The surface addressed here poses a problem of mixed charge. Acidic and basic side chains intermingle along its helices, with only small nonpolar patches between them, so a binder has to bury greasy surface while answering charges of both signs. The surface belongs to the MTTase N-terminal domain of the ribosomal protein uS12 methylthiotransferase RimO from Prochlorococcus marinus, and the binder is a 65-residue helical minibinder. All structures and outcomes described here were computed; none has been checked by experiment.

Target sequence: SKVAFSHVGCEKNLVDTEHMQGLLDKEGYEVDSNINDANVVVVNTCSFIETAREESIRKILEYTNQGKEVIVAGCMAQHFKDELIREIPEIKGLVGTGDYQKIAKVLDRVEQ

Starting binder sequence: MTLDEFKKLSIKEQIEVMRNIGLTPEEIMSMSNAYDLVRFAIKKGMDFIDILFAISLYRRLKAAQ

A model of the two together, with the target as the first chain:
Amino acid sequence: SKVAFSHVGCEKNLVDTEHMQGLLDKEGYEVDSNINDANVVVVNTCSFIETAREESIRKILEYTNQGKEVIVAGCMAQHFKDELIREIPEIKGLVGTGDYQKIAKVLDRVEQ
Amino acid sequence: MTLDEFKKLSIKEQIEVMRNIGLTPEEIMSMSNAYDLVRFAIKKGMDFIDILFAISLYRRLKAAQ
Repeated sequence: SKVAFSHVGCEKNLVDTEHMQGLLDKEGYEVDSNINDANVVVVNTCSFIETAREESIRKILEYTNQGKEVIVAGCMAQHFKDELIREIPEIKGLVGTGDYQKIAKVLDRVEQ
Repeated sequence: MTLDEFKKLSIKEQIEVMRNIGLTPEEIMSMSNAYDLVRFAIKKGMDFIDILFAISLYRRLKAAQ
């Protein structure tokens, strides 16, 4: 399955994105740089400043509205997990900042 | 006000809160989906928590149709 990453915020989120991409490569997922071609989008989010929180939620809903299978990772998943699940039930999975190594397991469940 | 507190309010009370923030039930109900609502709310200058309130009320009003 094709998986793409979208990230919000600073260079720190990019390092985490690259880490998750590496884990998925080892598990046999096709990591695609083109979001349009991917069935699954991992949105690596930031909750540090207001504009990043706004952009994060906008991107999540953009991709769910396109019919993508969206996984929310990063600071928003860590700090706003309950709110996101309740208000955007379309989200297929969440991976907090301490749980990036679980990304492949989360994707396996989404792909079932 | 927290999202938990907002969600405990009646629909009438939620509408009043959103009017004070600057979003009417007519505007909310005119949206085709939650994505359009969020784009509209961001354009109006609403912050993240107010956007969550808007999504919550949107879903509640749509469910009541």

In the starting model, helix 1 of the binder faced target E83, R86 and E87. Helix 4 lay over target R58 and L61, and helix 5 ran from target E50 towards E87. Each mutant was built on the parent, meaning the best design up to that point, and became the new parent only if it was predicted to improve on it.

Effect on affinity, D47E/R59N: predicted detrimental. D47, in the loop before helix 5, had packed against target E50 despite the like charge; E47 kept the charge clash and lost the packing. On helix 5, R59 had only grazed target E87 and P89, whereas N59 hydrogen-bonded to the backbone of E87. That gain evidently did not compensate, perhaps because the acid beside E50 remained. The starting design stayed the parent.

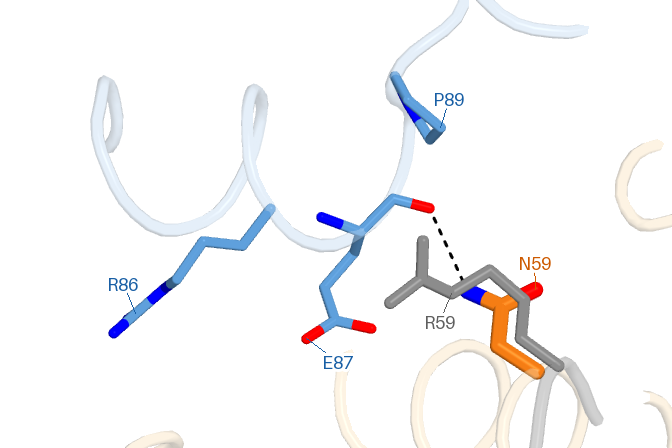
The R59N mutation near target R86, E87 and P89, with the old side chain in gray, the new one in orange and the target's residues in blue. Here and below, any dashes link polar atoms that lie close in one sampled model; the text follows the consensus of the predictions, so the two can differ.

Relative to the parent, R39K/D47T was predicted to bind better. T47 made only light contact with target E50 and E54, but it was uncharged, and relief of the repulsion at E50 is a plausible reason for the gain. K39, on helix 4, touched target R58 as slightly as R39 had. The two mutations were not separated, and both were carried forward.

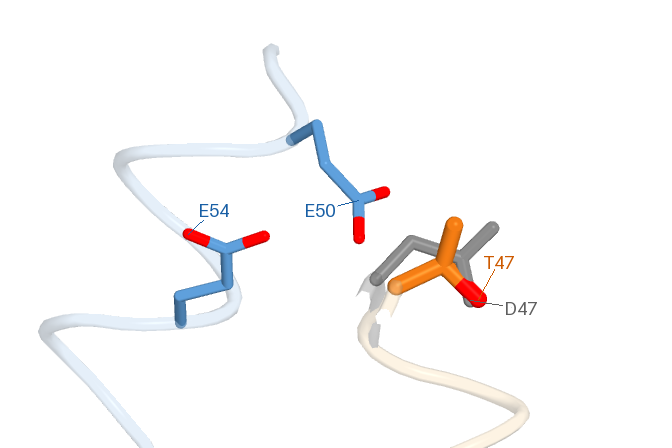
The D47T mutation beside target E50 and E54.

Flag on I42H/R59K: possible affinity loss, and a large one by prediction. In the parent, I42 on helix 4 packed on target E54 and R58, while R59 now hydrogen-bonded to the backbone of E87 and formed a salt bridge with E90. The mutant gave no reliable binding arrangement, so its new contacts are unknown. Histidine is more polar than isoleucine, which may have weakened the packing; lysine kept the positive charge of R59, so charge alone does not explain the result. The parent was retained.

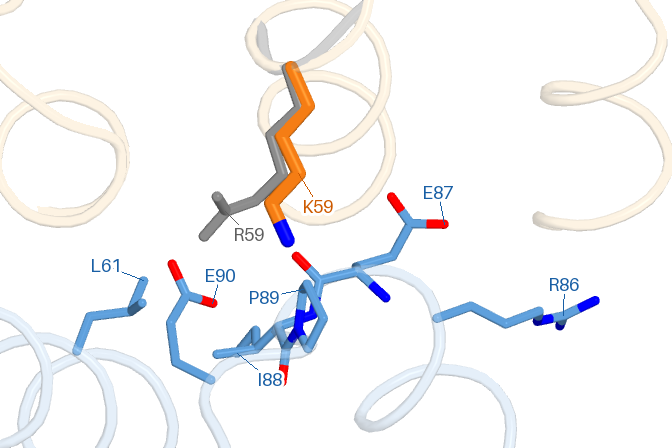
The R59K mutation, laid onto the earlier pose, with target L61, R86, E87, I88, P89 and E90.

Effect on affinity, F48L/I55F: strongly detrimental, as predicted. F48, at the start of helix 5, packed on target R53, I57, M76 and F80, and its backbone hydrogen-bonded to E50. I55, further along, packed on target I57 and E87. The model could not place the mutant with confidence. Both changes altered the shape of nonpolar side chains, which may have disturbed their packing, but the fault cannot be assigned to either. Neither was kept.

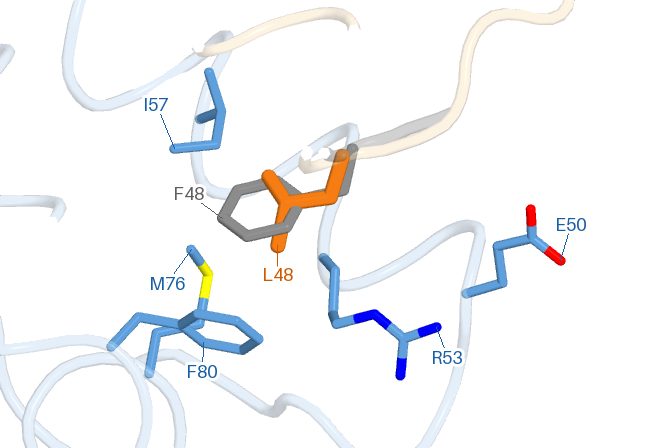
The F48L mutation near target E50, R53, I57, M76 and F80.

Relative to the parent, D4A/S56T/R59K was predicted to bind far worse. D4 on helix 1 had formed a salt bridge with target R86, and S56 on helix 5 a hydrogen bond to E87. Alanine cannot supply the charge that paired with R86, a likely contributor. Threonine retained a hydroxyl and lysine a positive charge, so their shares are unclear, and no dependable pose was available to settle them. The parent was unchanged.

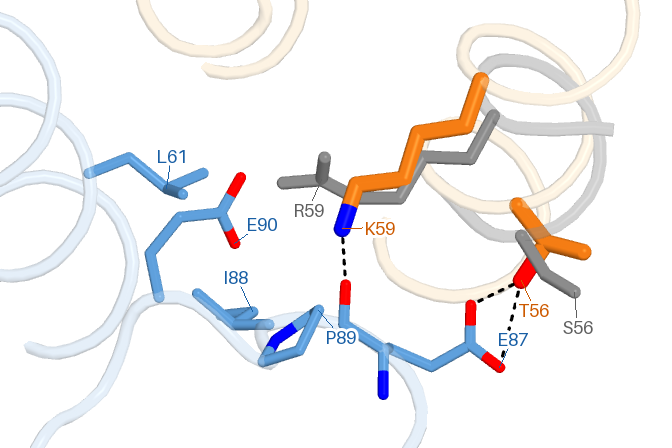
The R59K and S56T mutations around target L61, E87, I88, P89 and E90.

Flag on D4S/I42V: possible affinity loss, again predicted to be large. Serine removed the negative charge facing target R86, and valine offered less nonpolar surface than isoleucine to target E54 and R58. Either loss could have contributed, but the binding mode was not resolved and the two were not tested apart. The mutant was dropped.

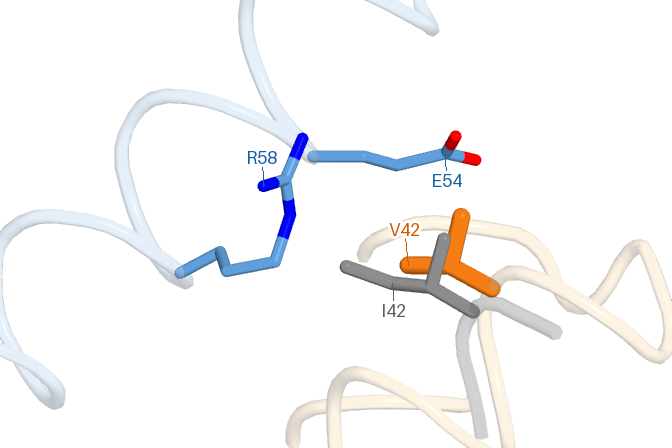
The I42V mutation beside target E54 and R58.

Effect on affinity, Y35R/V38W: strongly detrimental by prediction. On helix 4, Y35 packed on target L61, E62 and N65 and hydrogen-bonded to R58; V38, one turn on, packed on R58 and L61. Arginine brought a positive charge towards R58, and tryptophan was much bulkier than valine, so repulsion or crowding may be to blame. The model found no trustworthy placement, and the parent stood.

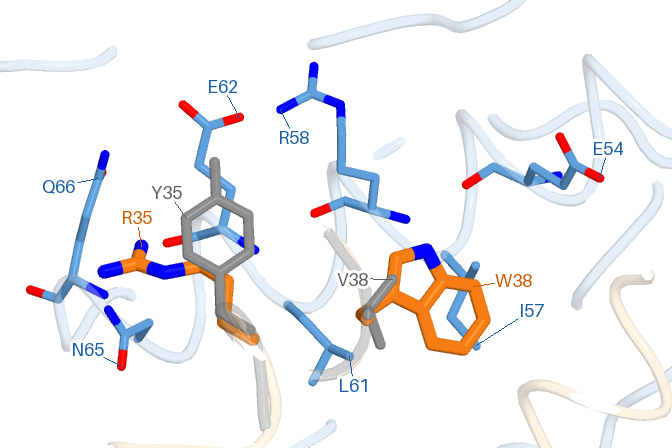
The Y35R and V38W mutations, laid onto the earlier pose, with target E54, I57, R58, L61, E62, N65 and Q66.

Relative to the parent, Y35S/L52N was predicted to bind far worse. Serine removed the aromatic ring at position 35. On helix 5, asparagine replaced L52, a nonpolar side chain that had packed on target E83 and E87. Loss of nonpolar surface at both sites is a reasonable inference, though the mutant's interface remained uncertain. It was not carried forward.

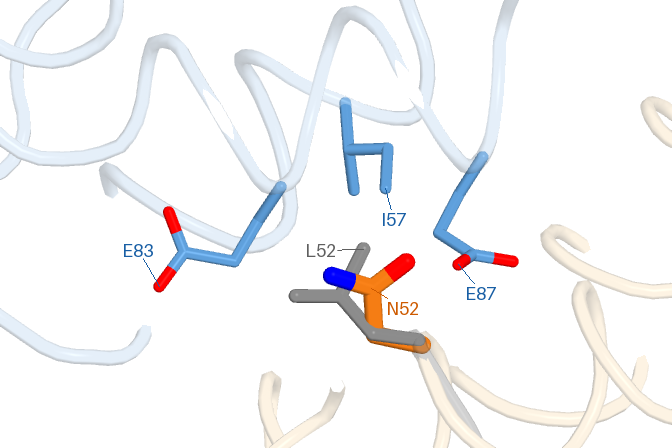
The L52N mutation, laid onto the earlier pose, with target I57, E83 and E87.

Flag on L52K/R59M: possible affinity loss, predicted to be severe. Lysine might have been expected to suit the acidic pair E83 and E87, but any such benefit did not rescue the mutant. Methionine could not replace the salt bridge from R59 to target E90, which probably mattered. No confident interface emerged from which to judge position 52 separately, and the parent was kept.

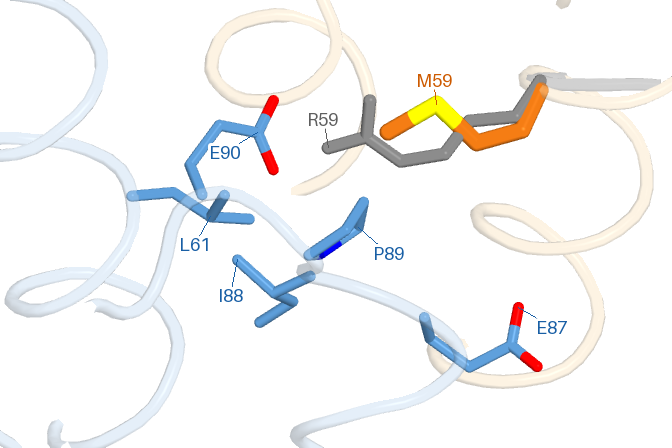
The R59M mutation, laid onto the earlier pose, with target L61, E87, I88, P89 and E90.

Effect on affinity, L3M/Y35E: predicted detrimental, though less drastically than the preceding mutants. This one had a defined interface. E35 formed a salt bridge with target R58, hydrogen-bonded to N65 and still packed on L61 and E62, but it set a like charge close to E62. That repulsion, with the loss of the ring, may have outweighed the new ion pair. M3 on helix 1 kept its packing on E87 and lost that on E83. Elsewhere, I42 lost R58, L52 lost E87 and I55 lost I57, while V38 gained I57 and I51 gained E54. The parent remained in place.

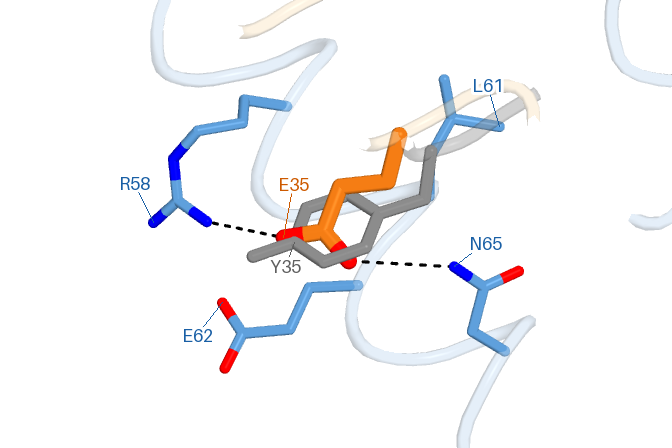
The Y35E mutation among target R58, L61, E62 and N65.

Relative to the parent, D4E/V38L/R59H was predicted to bind far worse. Glutamate preserved the charge that D4 offered target R86, so loss of charge there cannot be the explanation. Leucine was larger than valine against R58 and L61, and histidine was a poor substitute for the arginine that paired with E90. The last change is a plausible cause, but with no settled pose it is unproven. All three were discarded.

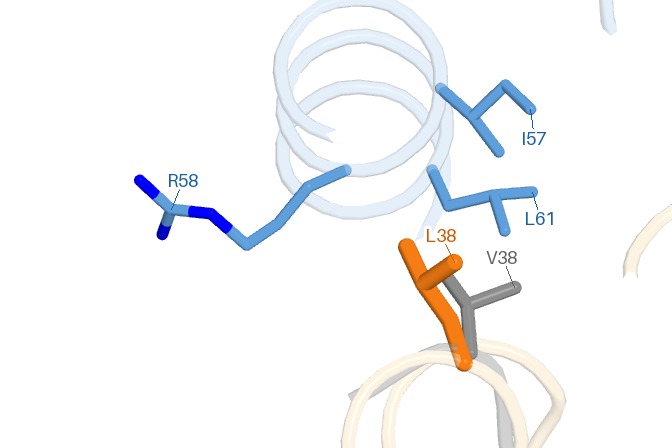
The V38L mutation against target I57, R58 and L61.

Flag on K7R/N33T/S56R: possible no-op for affinity, with the prediction about level with the parent. On helix 1, K7 had packed on and paired with target E87; R7 instead packed on R86, a like charge. R56 also lay near R86 but formed a salt bridge with E87, which may have offset the pairing lost at position 7. In the loop before helix 4, N33 exchanged a hydrogen bond to N65 for packing by T33. A34, L52 and I55 each lost a packing contact. Without an improvement, the parent was retained.

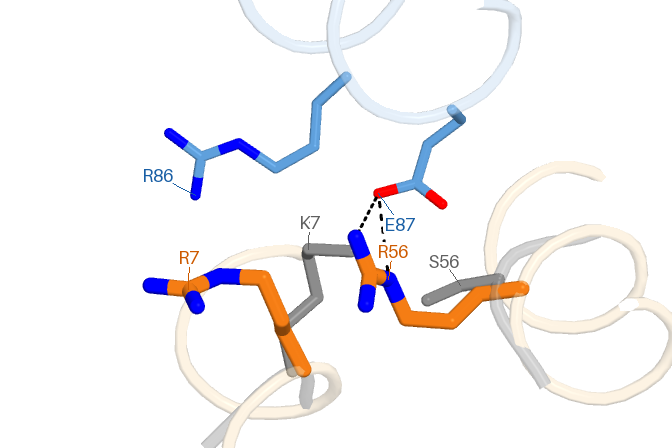
The S56R and K7R mutations beside target R86 and E87.

Effect on affinity, K7Q/F48A/R59I: strongly detrimental in the prediction. Glutamine gave up the charge facing target E87, alanine most of the side chain packed on R53, I57, M76 and F80, and isoleucine the charge paired with E90. Each was a credible loss, but the model offered no firm interface and they cannot be ranked. The parent was not replaced.

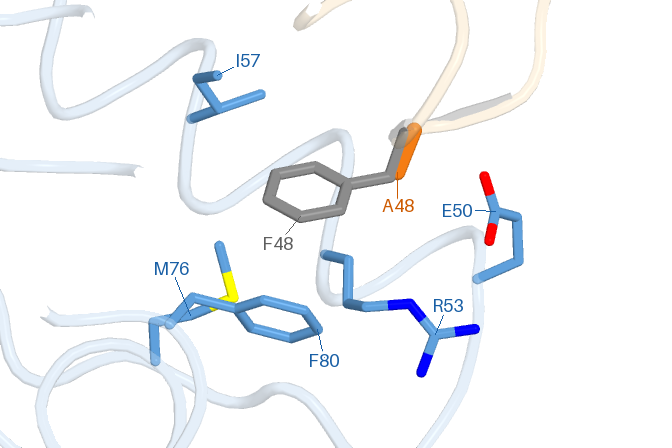
The F48A mutation, laid onto the earlier pose, with target E50, R53, I57, M76 and F80.

Relative to the parent, Y35S/R59F was predicted to bind far worse, this time with a visible interface. S35 hydrogen-bonded to the backbone of target R58 and still packed on L61 and E62, but lost N65. F59 merely brushed E87, and its salt bridge to E90 was gone, probably a substantial part of the cost. F48 and I51 gained packing near E50 and E54, which did not compensate. Neither mutation was kept.

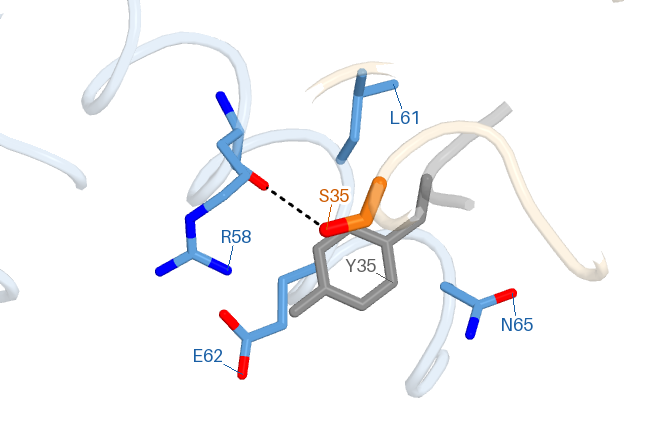
The Y35S mutation near target R58, L61, E62 and N65.

Flag on Y35E/T47S: possible affinity loss, plain rather than extreme in the prediction. S47 touched target E50 and E54 as lightly as T47 had. E35 again paired with R58 while crowding E62, and the shifts elsewhere matched those seen with L3M/Y35E. Y35E is therefore the likelier cause in both mutants, although it was never tested alone. The parent stayed.

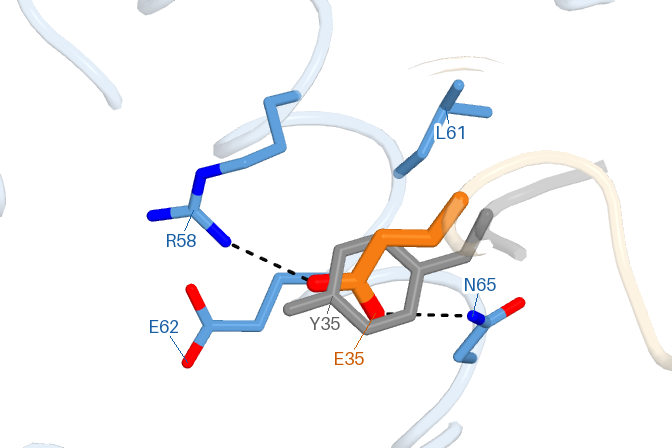
The Y35E mutation, made here alongside T47S, among target R58, L61, E62 and N65.

Effect on affinity, S56Q/R59K: predicted to be strongly detrimental. Glutamine was longer than serine but uncharged, so it could not form a salt bridge with target E87. Lysine kept its charge near E90, yet this was another failed combination containing R59K. The uncertain placement left the cause open, and the parent was retained.

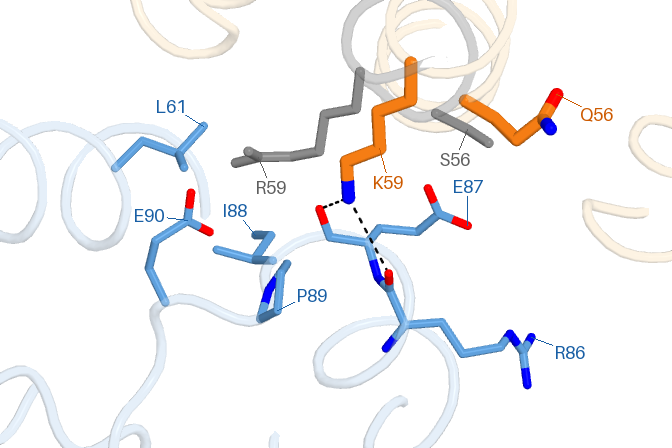
The R59K and S56Q mutations around target L61, R86, E87, I88, P89 and E90.

Relative to the parent, K7R/F48S was predicted to bind better. S48 gave up packing on target I57, M76 and F80 but kept R53 and the backbone hydrogen bond to E50, and added a further hydrogen bond to E50. A small polar side chain may suit this acidic corner. R7 paired with E87 while packing against the like-charged R86. V38 and L52 gained I57, and I51 gained E54. The two contributions were not isolated; both mutations entered the new parent.

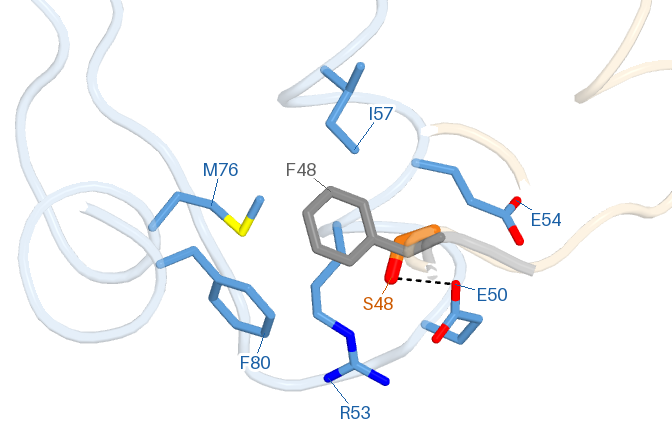
The F48S mutation near target E50, R53, E54, I57, M76 and F80.

Flag on L3M/F53M/S56R: possible affinity gain, according to the prediction. M3 held the same packing on target E83 and E87 as L3. Position 53, on helix 5, had no steady target contact before or after. R56 replaced a hydrogen bond to E87 with a salt bridge and packing, the clearest candidate for the improvement, though I55 lost its contact with E87. All three mutations were carried forward.

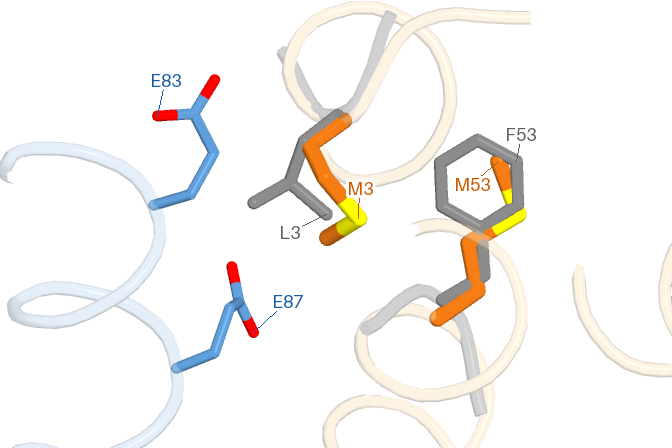
The L3M and F53M mutations with target E83 and E87.

Effect on affinity, V38I/R59Q: strongly detrimental, again by prediction. V38 had packed on target I57, R58 and L61; isoleucine was slightly larger. Glutamine lacked the charge that R59 presented to E90, the more obvious deficit. The interface was not reliably modelled, so the two effects could not be separated, and the parent stood.

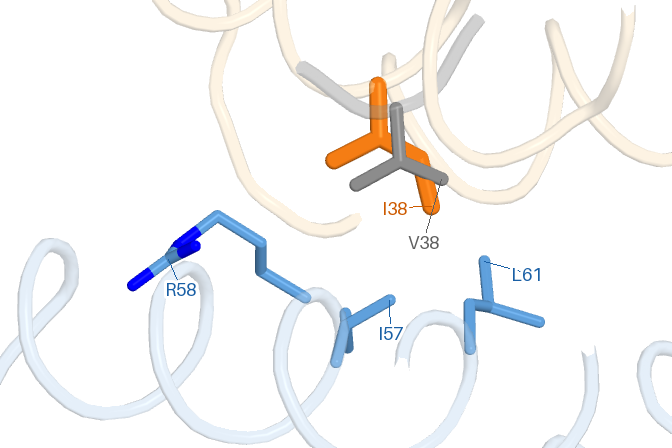
The V38I mutation against target I57, R58 and L61.

The overall best design was therefore the L3M/F53M/S56R mutant, which also carried R39K, D47T, K7R and F48S. It was predicted to bind far better than the starting design, with a confidently modelled interface.

Final binder sequence: MTMDEFRKLSIKEQIEVMRNIGLTPEEIMSMSNAYDLVKFAIKKGMTSIDILMAIRLYRRLKAAQ

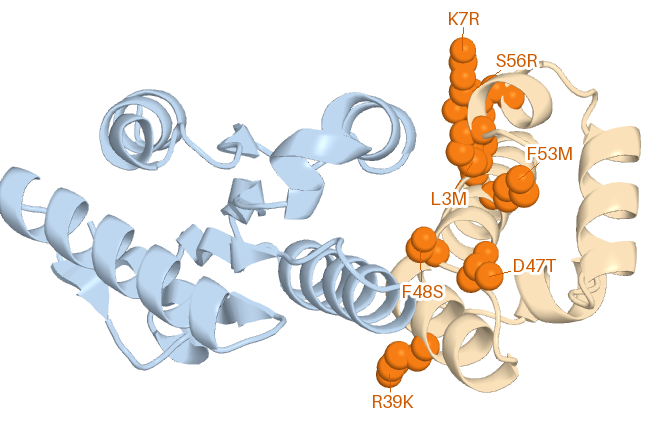
The whole final complex, with the target in pale blue, the binder in pale orange and the side chains that differ from the start as orange spheres.

The predictions favored a binder that matched this target's charges at its edges and kept well-fitted nonpolar contacts between them. At position 59, arginine reached both the E87 backbone and E90; every replacement tried there belonged to a losing mutant, including lysine, though always in company. At position 56, arginine suited E87 and appeared in one neutral and one improved mutant, whereas threonine and glutamine appeared only in losing ones. An acid at position 4 suited R86, although D4E also failed in combination.

On helix 4, the predictions favored tyrosine at 35, valine at 38 and isoleucine at 42. No replacement for Y35 kept its ring, and all fared worse; the larger residues tried at 38 and the smaller or more polar ones at 42 also lost, without being isolated. Leucine at 52 was likewise preferable to asparagine or lysine in the combinations tested. Near E50, acidic side chains are best avoided: the gains came with threonine at 47 and serine at 48, each alongside another mutation. Position 53 made no steady contact, so its share in the final gain remains unexplained.